# A nanobody against a PemK/MazF family toxin

The target is a type II toxin-antitoxin system PemK/MazF family toxin from a Gemmatimonadota bacterium.

Target sequence: MRQFDDDRGDPWVASVAEEDGGDYKGRFYLVLEGGGANRGHPAVALTDVRWNSLKTARRTLGTMSGVELRRRLRSALGRSRAP

Starting nanobody, numbered sequentially along the chain: QVQLQESGGGLVQAGGSLRLSCAASGGTSSIKDMAWFRQAPGKAREFAAGITVSSGSTDYEDSVKGRFTISRDNAKNTMYLQMNSLKPEDTAVYYCAARTLRLVEPIKDQIFLSYWGKGTQVTVSS

This is the structural model for those sequences.
Amino acid sequence: MRQFDDDRGDPWVASVAEEDGGDYKGRFYLVLEGGGANRGHPAVALTDVRWNSLKTARRTLGTMSGVELRRRLRSALGRSRAP
Amino acid sequence: QVQLQESGGGLVQAGGSLRLSCAASGGTSSIKDMAWFRQAPGKAREFAAGITVSSGSTDYEDSVKGRFTISRDNAKNTMYLQMNSLKPEDTAVYYCAARTLRLVEPIKDQIFLSYWGKGTQVTVSS
């Protein structure tokens, strides 16, 4: 997992989920979960960010920049935001 | 939205038994994992037992292995914790927790559980 702050300084956790079913290429994907003021926000599944193995997913997630994580969070929230 | 309600807590003498229940409602078909956490007075909340819904696979904190048994009734969407051979050290508020994603991170760490009950008190007298 990887902790980061959004643009407002509120905490989020980046982690990895696995799709149901068999051993598919790219079955691991990025998930963002809100903390602090964002507690209770639905988990944000970033299914366009995928890995073929858990080892690769953990390594890559550990090296992602906070800038990249915030960019992806902004993009996902812009698509799913409701008044 | 998943909602969790614990029951079955109470006062019991050392060596006794209790059975906790956690009834789940709202979006229950999406639940992937459930767990029991506990918080003793003045201590951090810690993992006690967990269960994977699809496989029934279980995991336990070392201090409760052999004494506690986690189970789940899928038809009733209810998780249970059978606690035997209770010790004063088991005194805590017991929380039911759940998650709806197949996260690769372990359910032993509470930050990976998104849904929580309000807790039920278990007090074990010596």

Every structure here is computed, and every gain, loss or tie is an estimate rather than a measurement.

## CDR3 against the target's strands

The first variant puts tryptophan in place of Leu101 and methionine in place of Glu105, and predicted affinity falls sharply. In the parent, these CDR3 residues pack on target Val31 and Met1 respectively, with Glu105 also hydrogen-bonding to the Met1 backbone. Methionine's side chain cannot replace that bond, and tryptophan may be too bulky, but the variant has no reliable pose to inspect.

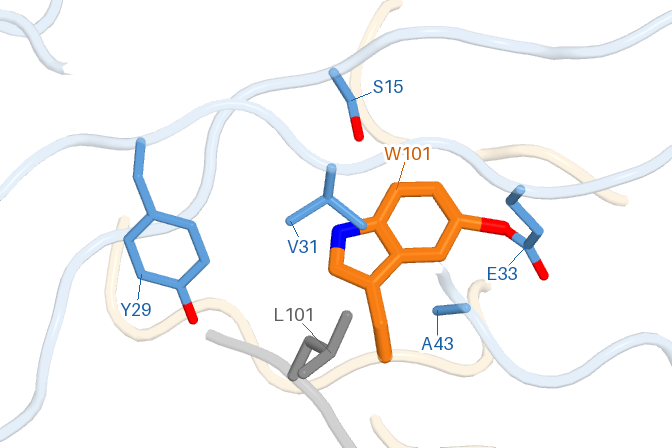
Tryptophan (orange) in place of Leu101 (gray), with target Tyr29, Val31 and Glu33 in blue. Only one of the repeated predictions is pictured each time, with dashes for its possible hydrogen bonds; the text counts only contacts that most of the models share.

With glycine in place of Leu101 and lysine in place of Arg102, the modelled interaction gets much weaker. The parent's Arg102 pairs backbones with target Glu18 and forms a salt bridge to Asp20. No convincing pose emerges. Lysine keeps the charge, so I suspect glycine, which removes the side chain covering target Val31 and loosens the loop.

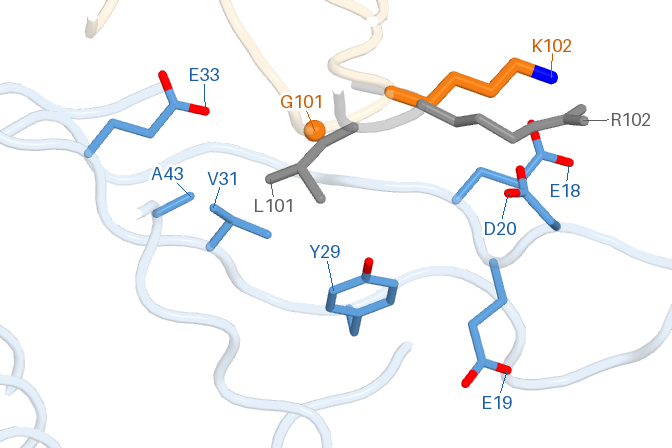
Glycine at 101 and lysine at 102, with target Glu18, Asp20 and Val31.

Leucine in place of Val104, together with tyrosine in place of Glu105, scores far below the parent. Val104 hydrogen-bonds to the backbone of target Val16 and nestles among Val16, Phe28 and Leu54. Leucine preserves its hydrophobic character, whereas tyrosine changes 105 considerably, but the placement is too uncertain to blame either.

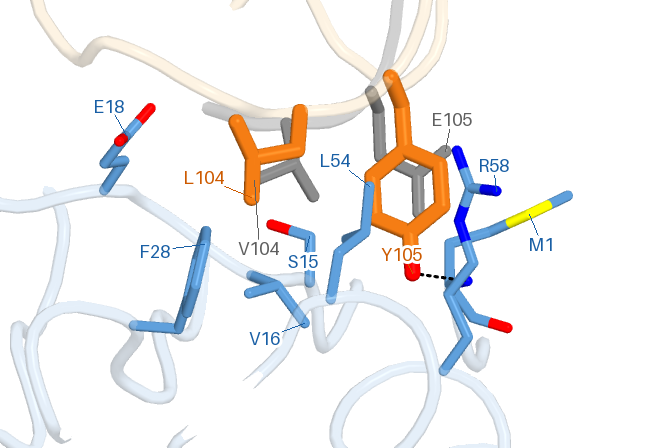
Leucine at 104 and tyrosine at 105, with target Met1, Val16, Phe28 and Leu54.

Predicted affinity falls with isoleucine in place of Leu101, histidine in place of Leu103 and arginine in place of Glu105. The parent's leucines share target Val31, and Leu103 also covers Ala17. The substitutions reshape that hydrophobic contact and reverse the charge near target Met1, and no dependable pose results.

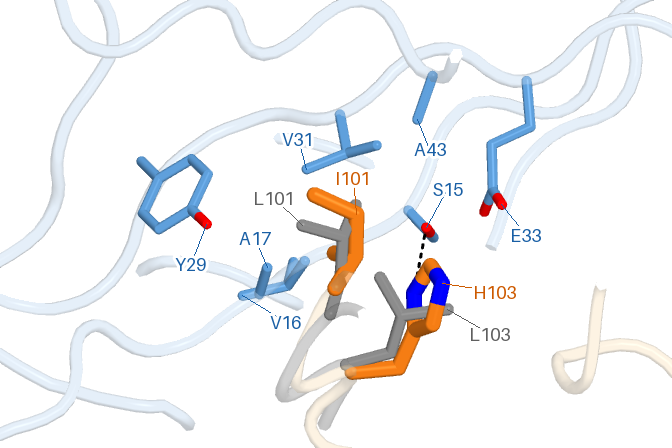
Isoleucine at 101 and histidine at 103, with target Ala17 and Val31.

Aspartate in place of Leu101 and arginine in place of Val104 leave the modelled interaction about level, so the parent stays. Asp101 still touches target Val31 and adds a hydrogen bond to Tyr29. Arg104 keeps the backbone bond to target Val16 and the Leu54 contact, trading packing on Val16 and Phe28 for a Glu18 salt bridge and a backbone hydrogen bond with Arg58. Polar gains may offset the lost packing.

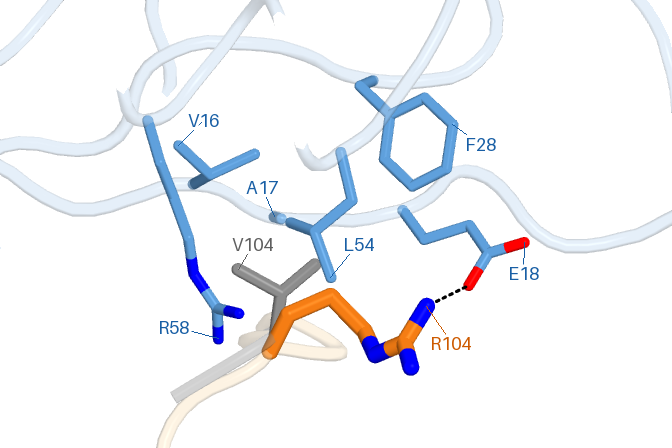
Arginine at 104, with target Val16, Glu18, Phe28, Leu54 and Arg58.

Glutamate in place of Arg102 and tryptophan in place of Phe112 bring a steep fall in predicted affinity. Although the pose is unresolved, an acid beside target Glu18 and Asp20 should be repelled where arginine was attracted. Tryptophan may also crowd target Met1 and Val13, where Phe112 rests.

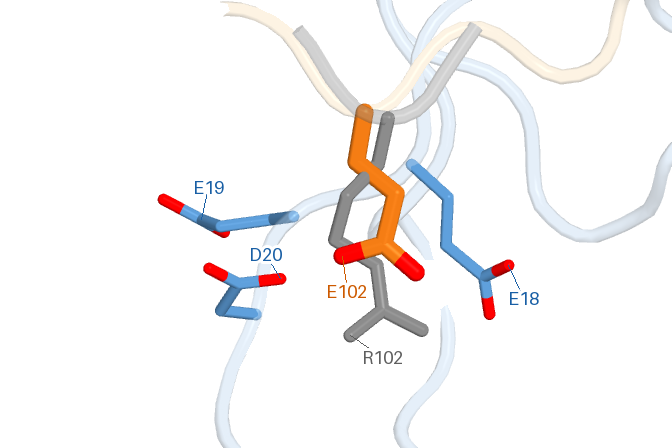
Glutamate at 102, with target Glu18, Glu19 and Asp20.

With histidine in place of Leu101 and arginine in place of Ile111, the modelled interaction gets stronger, and this variant becomes the parent. His101 keeps the packing on target Val31 and hydrogen-bonds to Tyr29, as a polar ring can. Arg111 lies against target Met1, which isoleucine only grazed, and binder Phe112 now reaches target Ser15. Either substitution could be responsible.

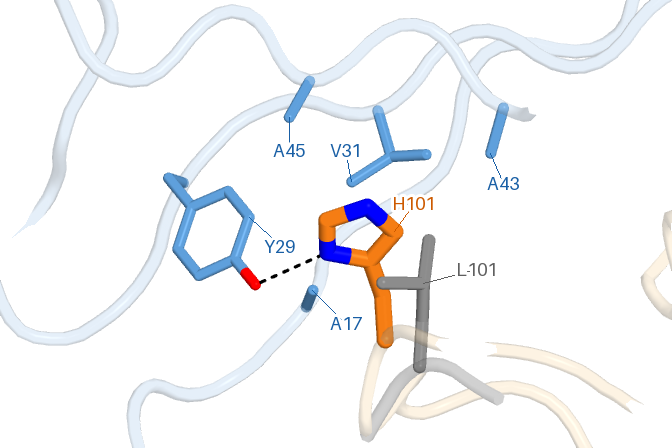
Histidine at 101, with target Ala17, Tyr29 and Val31.

## The Glu18 strand and the far end of CDR3

Proline in place of Val104 and valine in place of Tyr115 score about the same as the parent and are not kept. Proline, lacking an amide hydrogen, loses the backbone bond and packing with target Val16 but retains Leu54. Val115 gives up only a faint touch on target Pro42 and Ala43. Binder Leu103 leaves target Val31, while Glu105 gains a bond to target Ser15 and Arg111 reaches Val13, perhaps compensating.

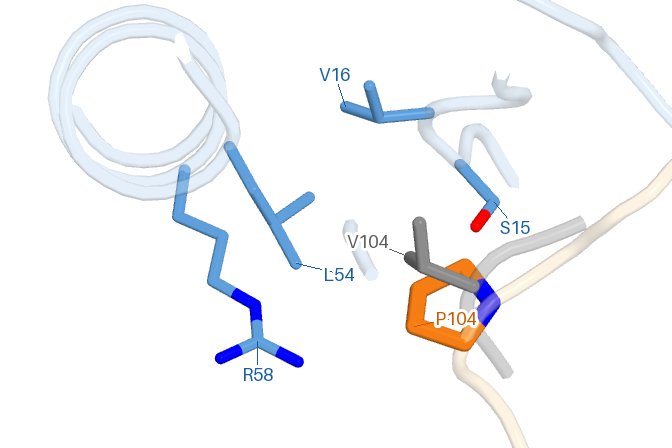
Proline at 104, with target Val16 and Leu54.

Predicted affinity drops steeply with alanine in place of Leu103, valine in place of Leu113 and leucine in place of Tyr115. Of the original residues, only Leu103 packs substantially, on target Ala17 and Val31. Shortening it might cost that packing, or the other substitutions might disturb the loop's shape; with no trustworthy pose, I cannot tell.

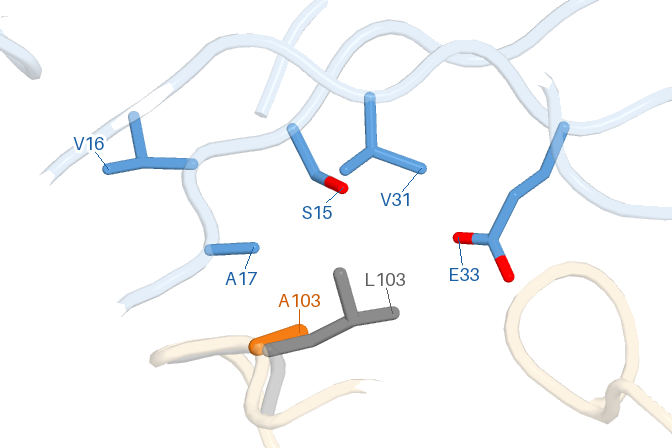
Alanine at 103, with target Ala17 and Val31.

Aspartate in place of Arg102, with valine in place of Leu113, scores far below the parent. Again an acid replaces the partner of target Asp20, and again the binder finds no settled position. Repulsion is plausible, although Val113, replacing a residue that skims target Glu33, has also appeared in an earlier loss.

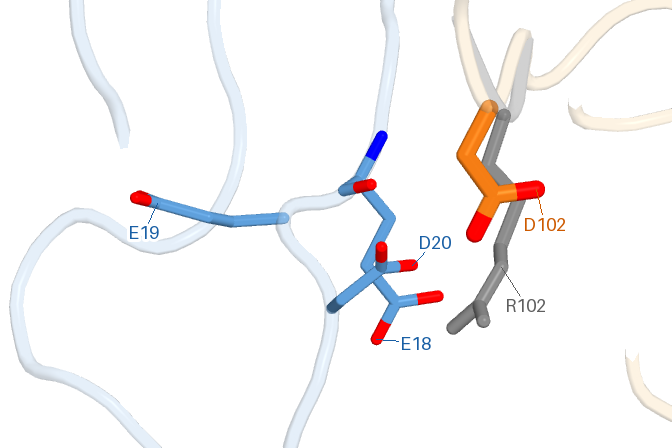
Aspartate at 102, laid onto the parent's pose, with target Glu18, Glu19 and Asp20.

Lysine in place of Arg102 and glutamate in place of Gln110 raise predicted affinity, and both are carried forward. Lys102 preserves the backbone bond to target Glu18 and the Asp20 salt bridge. Glu110, like glutamine, only brushes target Arg39. Their opposite charges may help, but the contacts do not explain the gain.

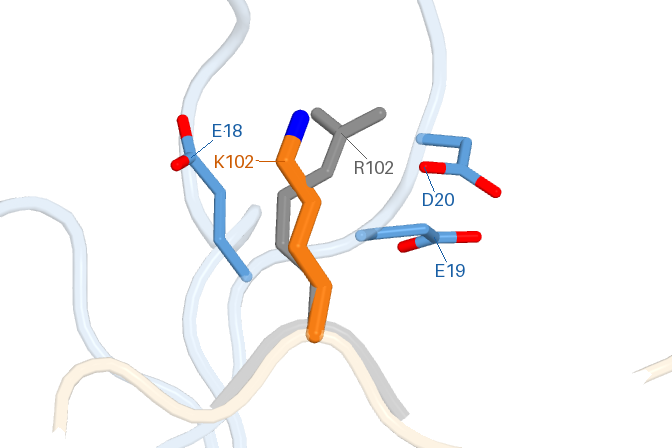
Lysine at 102, with target Glu18, Glu19 and Asp20.

The next variant has glycine in place of the binder's Ser54, serine in place of Leu103 and phenylalanine in place of Val104; it scores above the parent and replaces it. Position 54, in CDR2, makes no steady contact before or after. Ser103 gives up packing on target Ala17 and Val31, while Phe104 leaves Val16 and spreads across Ala17, Glu18, Phe28 and Leu54.

The neighbours adjust too. His101 gains target Ala17 but loses its Tyr29 bond, and Lys102 now packs and forms a salt bridge with target Glu18. Glu105 loses its bond to target Met1, and Arg111 its packing there. A larger ring beside a smaller neighbour may fit this surface better, though no substitution is isolated.

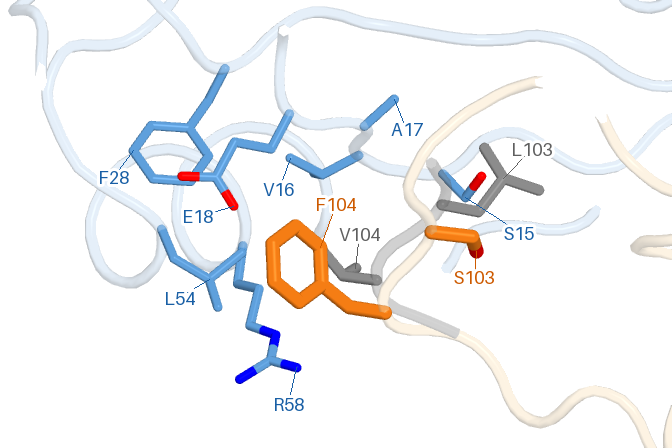
Serine at 103 and phenylalanine at 104, with target Ala17, Glu18, Phe28 and Leu54.

## Around target Gln3, Val13 and Glu33

The modelled interaction gets much weaker with tyrosine in place of Phe112 and isoleucine in place of Leu113. Tyr112 still packs on target Met1, Val13 and Ser15, Ile113 still skims Glu33, and binder His101 even gains a bond to that glutamate. These contacts do not account for the loss; a poorly accommodated hydroxyl is one guess.

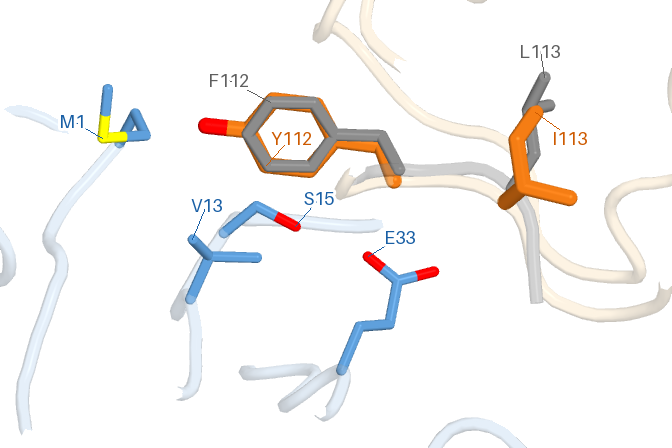
Tyrosine at 112 and isoleucine at 113, with target Met1, Val13, Ser15 and Glu33.

Phenylalanine in place of Arg111 and tyrosine in place of Leu113 also score far below the parent. Here Arg111 hydrogen-bonds to target Gln3 and packs on Val13. Phenylalanine keeps Val13 and adds Trp12, Gly34 and Gly35, but cannot make the bond, and Tyr113 remains peripheral. Binder Phe112 shifts from target Ser15 to Glu33, and Ser114 loses its Glu33 bond. Extra packing apparently does not repay these losses.

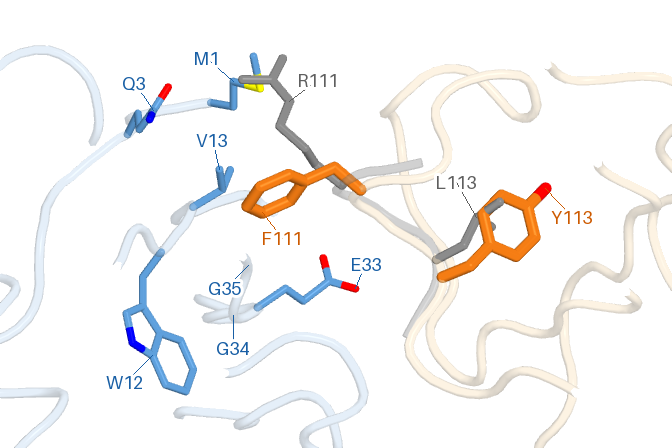
Phenylalanine at 111 and tyrosine at 113, with target Gln3, Trp12, Val13 and Glu33.

## The Phe28 patch and its acidic flank

With aspartate in place of Ser103, tyrosine in place of Phe104 and tryptophan in place of Phe112, predicted affinity falls a long way. Both of the parent's packing rings grow, and a negative charge arrives near the target strand bearing Glu18. Crowding or repulsion could contribute, but no reliable pose is available to distinguish them.

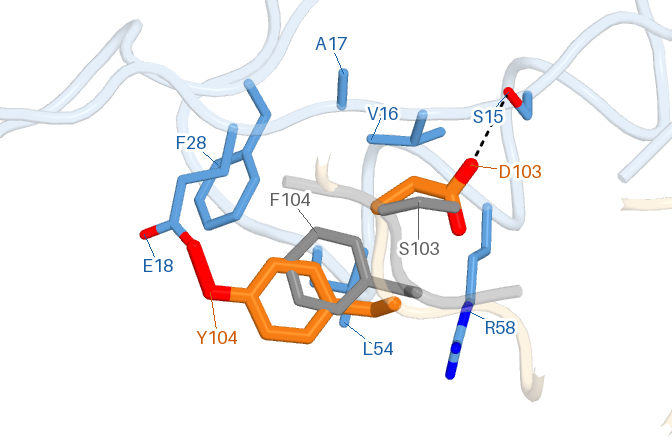
Aspartate at 103 and tyrosine at 104, with target Val16, Glu18, Phe28 and Leu54.

Arginine in place of Lys102 and threonine in place of Arg111 make the modelled interaction much weaker. Arg102 reproduces lysine's contacts with target Glu18. The shorter Thr111 keeps target Val13 but loses the Gln3 bond, and binder Phe112 again leaves target Ser15. That points toward 111, without proving it.

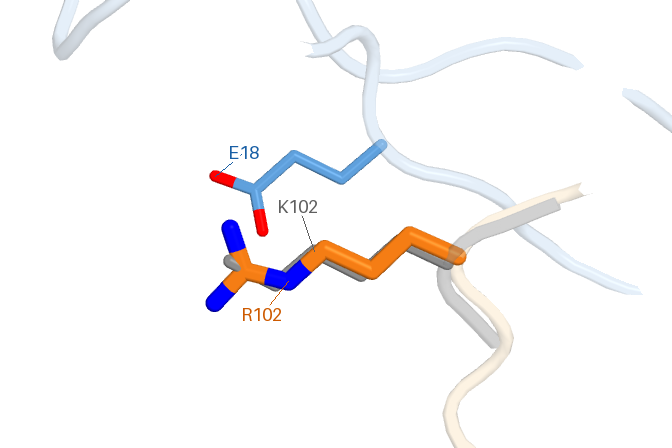
Arginine at 102, with target Glu18.

Glutamine in place of Lys102 and leucine in place of Phe104 score far below the parent. Gln102 keeps the backbone bond to target Glu18 but loses the salt bridge and packing. Leu104 binds as valine originally did, on target Val16, Phe28 and Leu54, and both it and His101 are now off Ala17. The missing charge and the missing ring probably both matter.

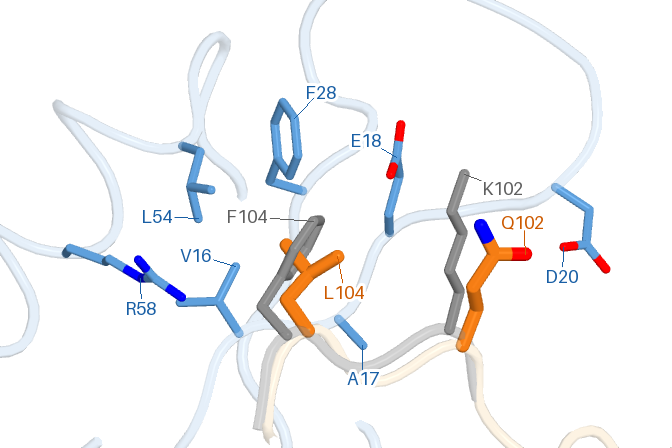
Glutamine at 102 and leucine at 104, with target Val16, Ala17, Glu18 and Phe28.

Predicted affinity hardly moves with tyrosine in place of Phe104 and leucine in place of Glu110, and the parent is retained. Tyr104 keeps its packing on target Glu18, Phe28 and Leu54, losing Ala17 but hydrogen-bonding to Glu18. Leu110 forfeits the salt bridge that Glu110 makes with target Arg39 in this parent. The changes may cancel, or both may be minor.

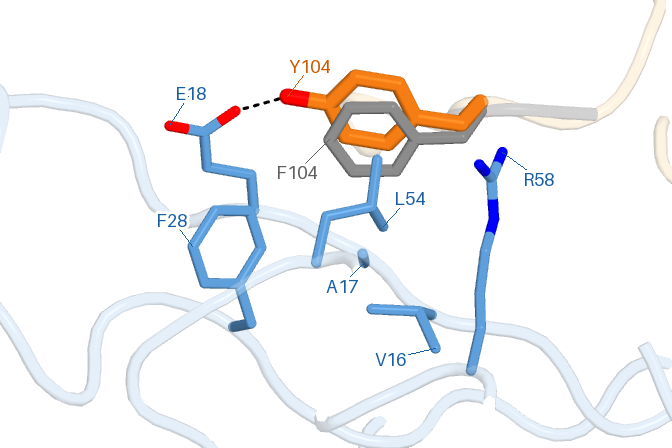
Tyrosine at 104, with target Glu18, Phe28 and Leu54.

Proline in place of Lys102, threonine in place of Phe104 and isoleucine in place of Ser114 leave the modelled interaction far weaker, with no credible pose. Proline has neither a charge nor an amide hydrogen for target Glu18, threonine offers little surface to Phe28 and Leu54, and isoleucine cannot replace serine's bond to Glu33.

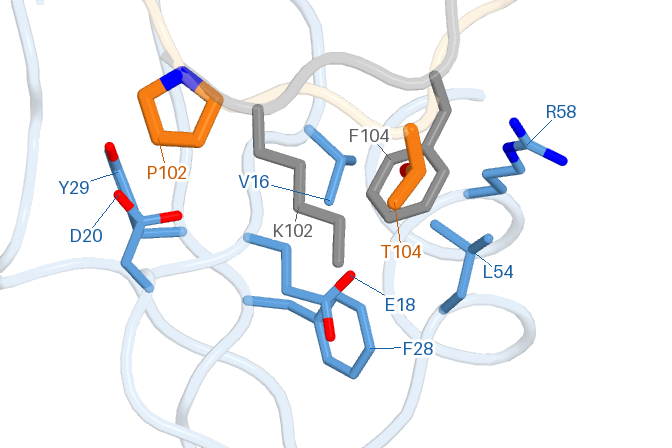
Proline at 102 and threonine at 104, with target Glu18, Phe28 and Leu54.

## What the target wants

The best design carries Gly54, His101, Lys102, Ser103, Phe104, Glu110 and Arg111. It scores far above the starting nanobody, and its interface is predicted with confidence.

Final sequence: QVQLQESGGGLVQAGGSLRLSCAASGGTSSIKDMAWFRQAPGKAREFAAGITVGSGSTDYEDSVKGRFTISRDNAKNTMYLQMNSLKPEDTAVYYCAARTHKSFEPIKDERFLSYWGKGTQVTVSS

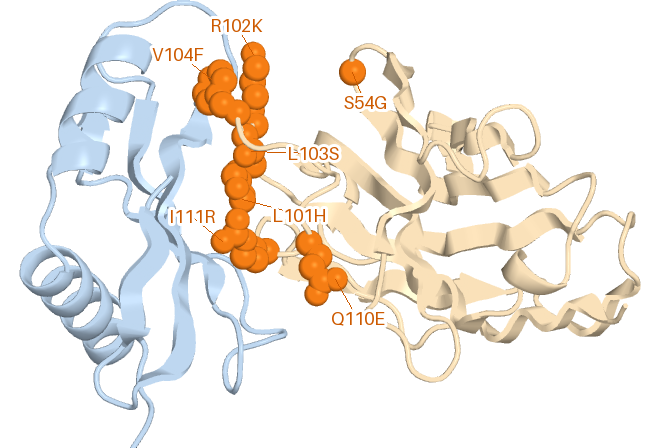
The final complex, with the target pale blue, the binder pale orange and the substituted side chains as orange spheres.

The predictions favor an interface carried by CDR3. Position 102 suits a positive side chain and a backbone free to pair with target Glu18, while Lys32 in CDR1 meets target Asp20. Position 104 suits an aromatic ring over target Phe28 and Leu54, with a small serine beside it, and histidine at 101 covers target Ala17 and Val31.

Further along, they favor arginine at 111 reaching target Gln3, phenylalanine at 112 on Met1, Val13 and Ser15, and serine at 114 bonding to Glu33. Glu105 rests on target Met1 and Ser15, whereas the salt bridge from Glu110 to target Arg39 appears negotiable.

The predictions disfavor acidic or neutral residues at 102, larger rings at 112, and replacing Glu105, Arg111 or Leu113, even though the last hardly meets the target. Every variant combined substitutions, so these preferences are inferences from patterns.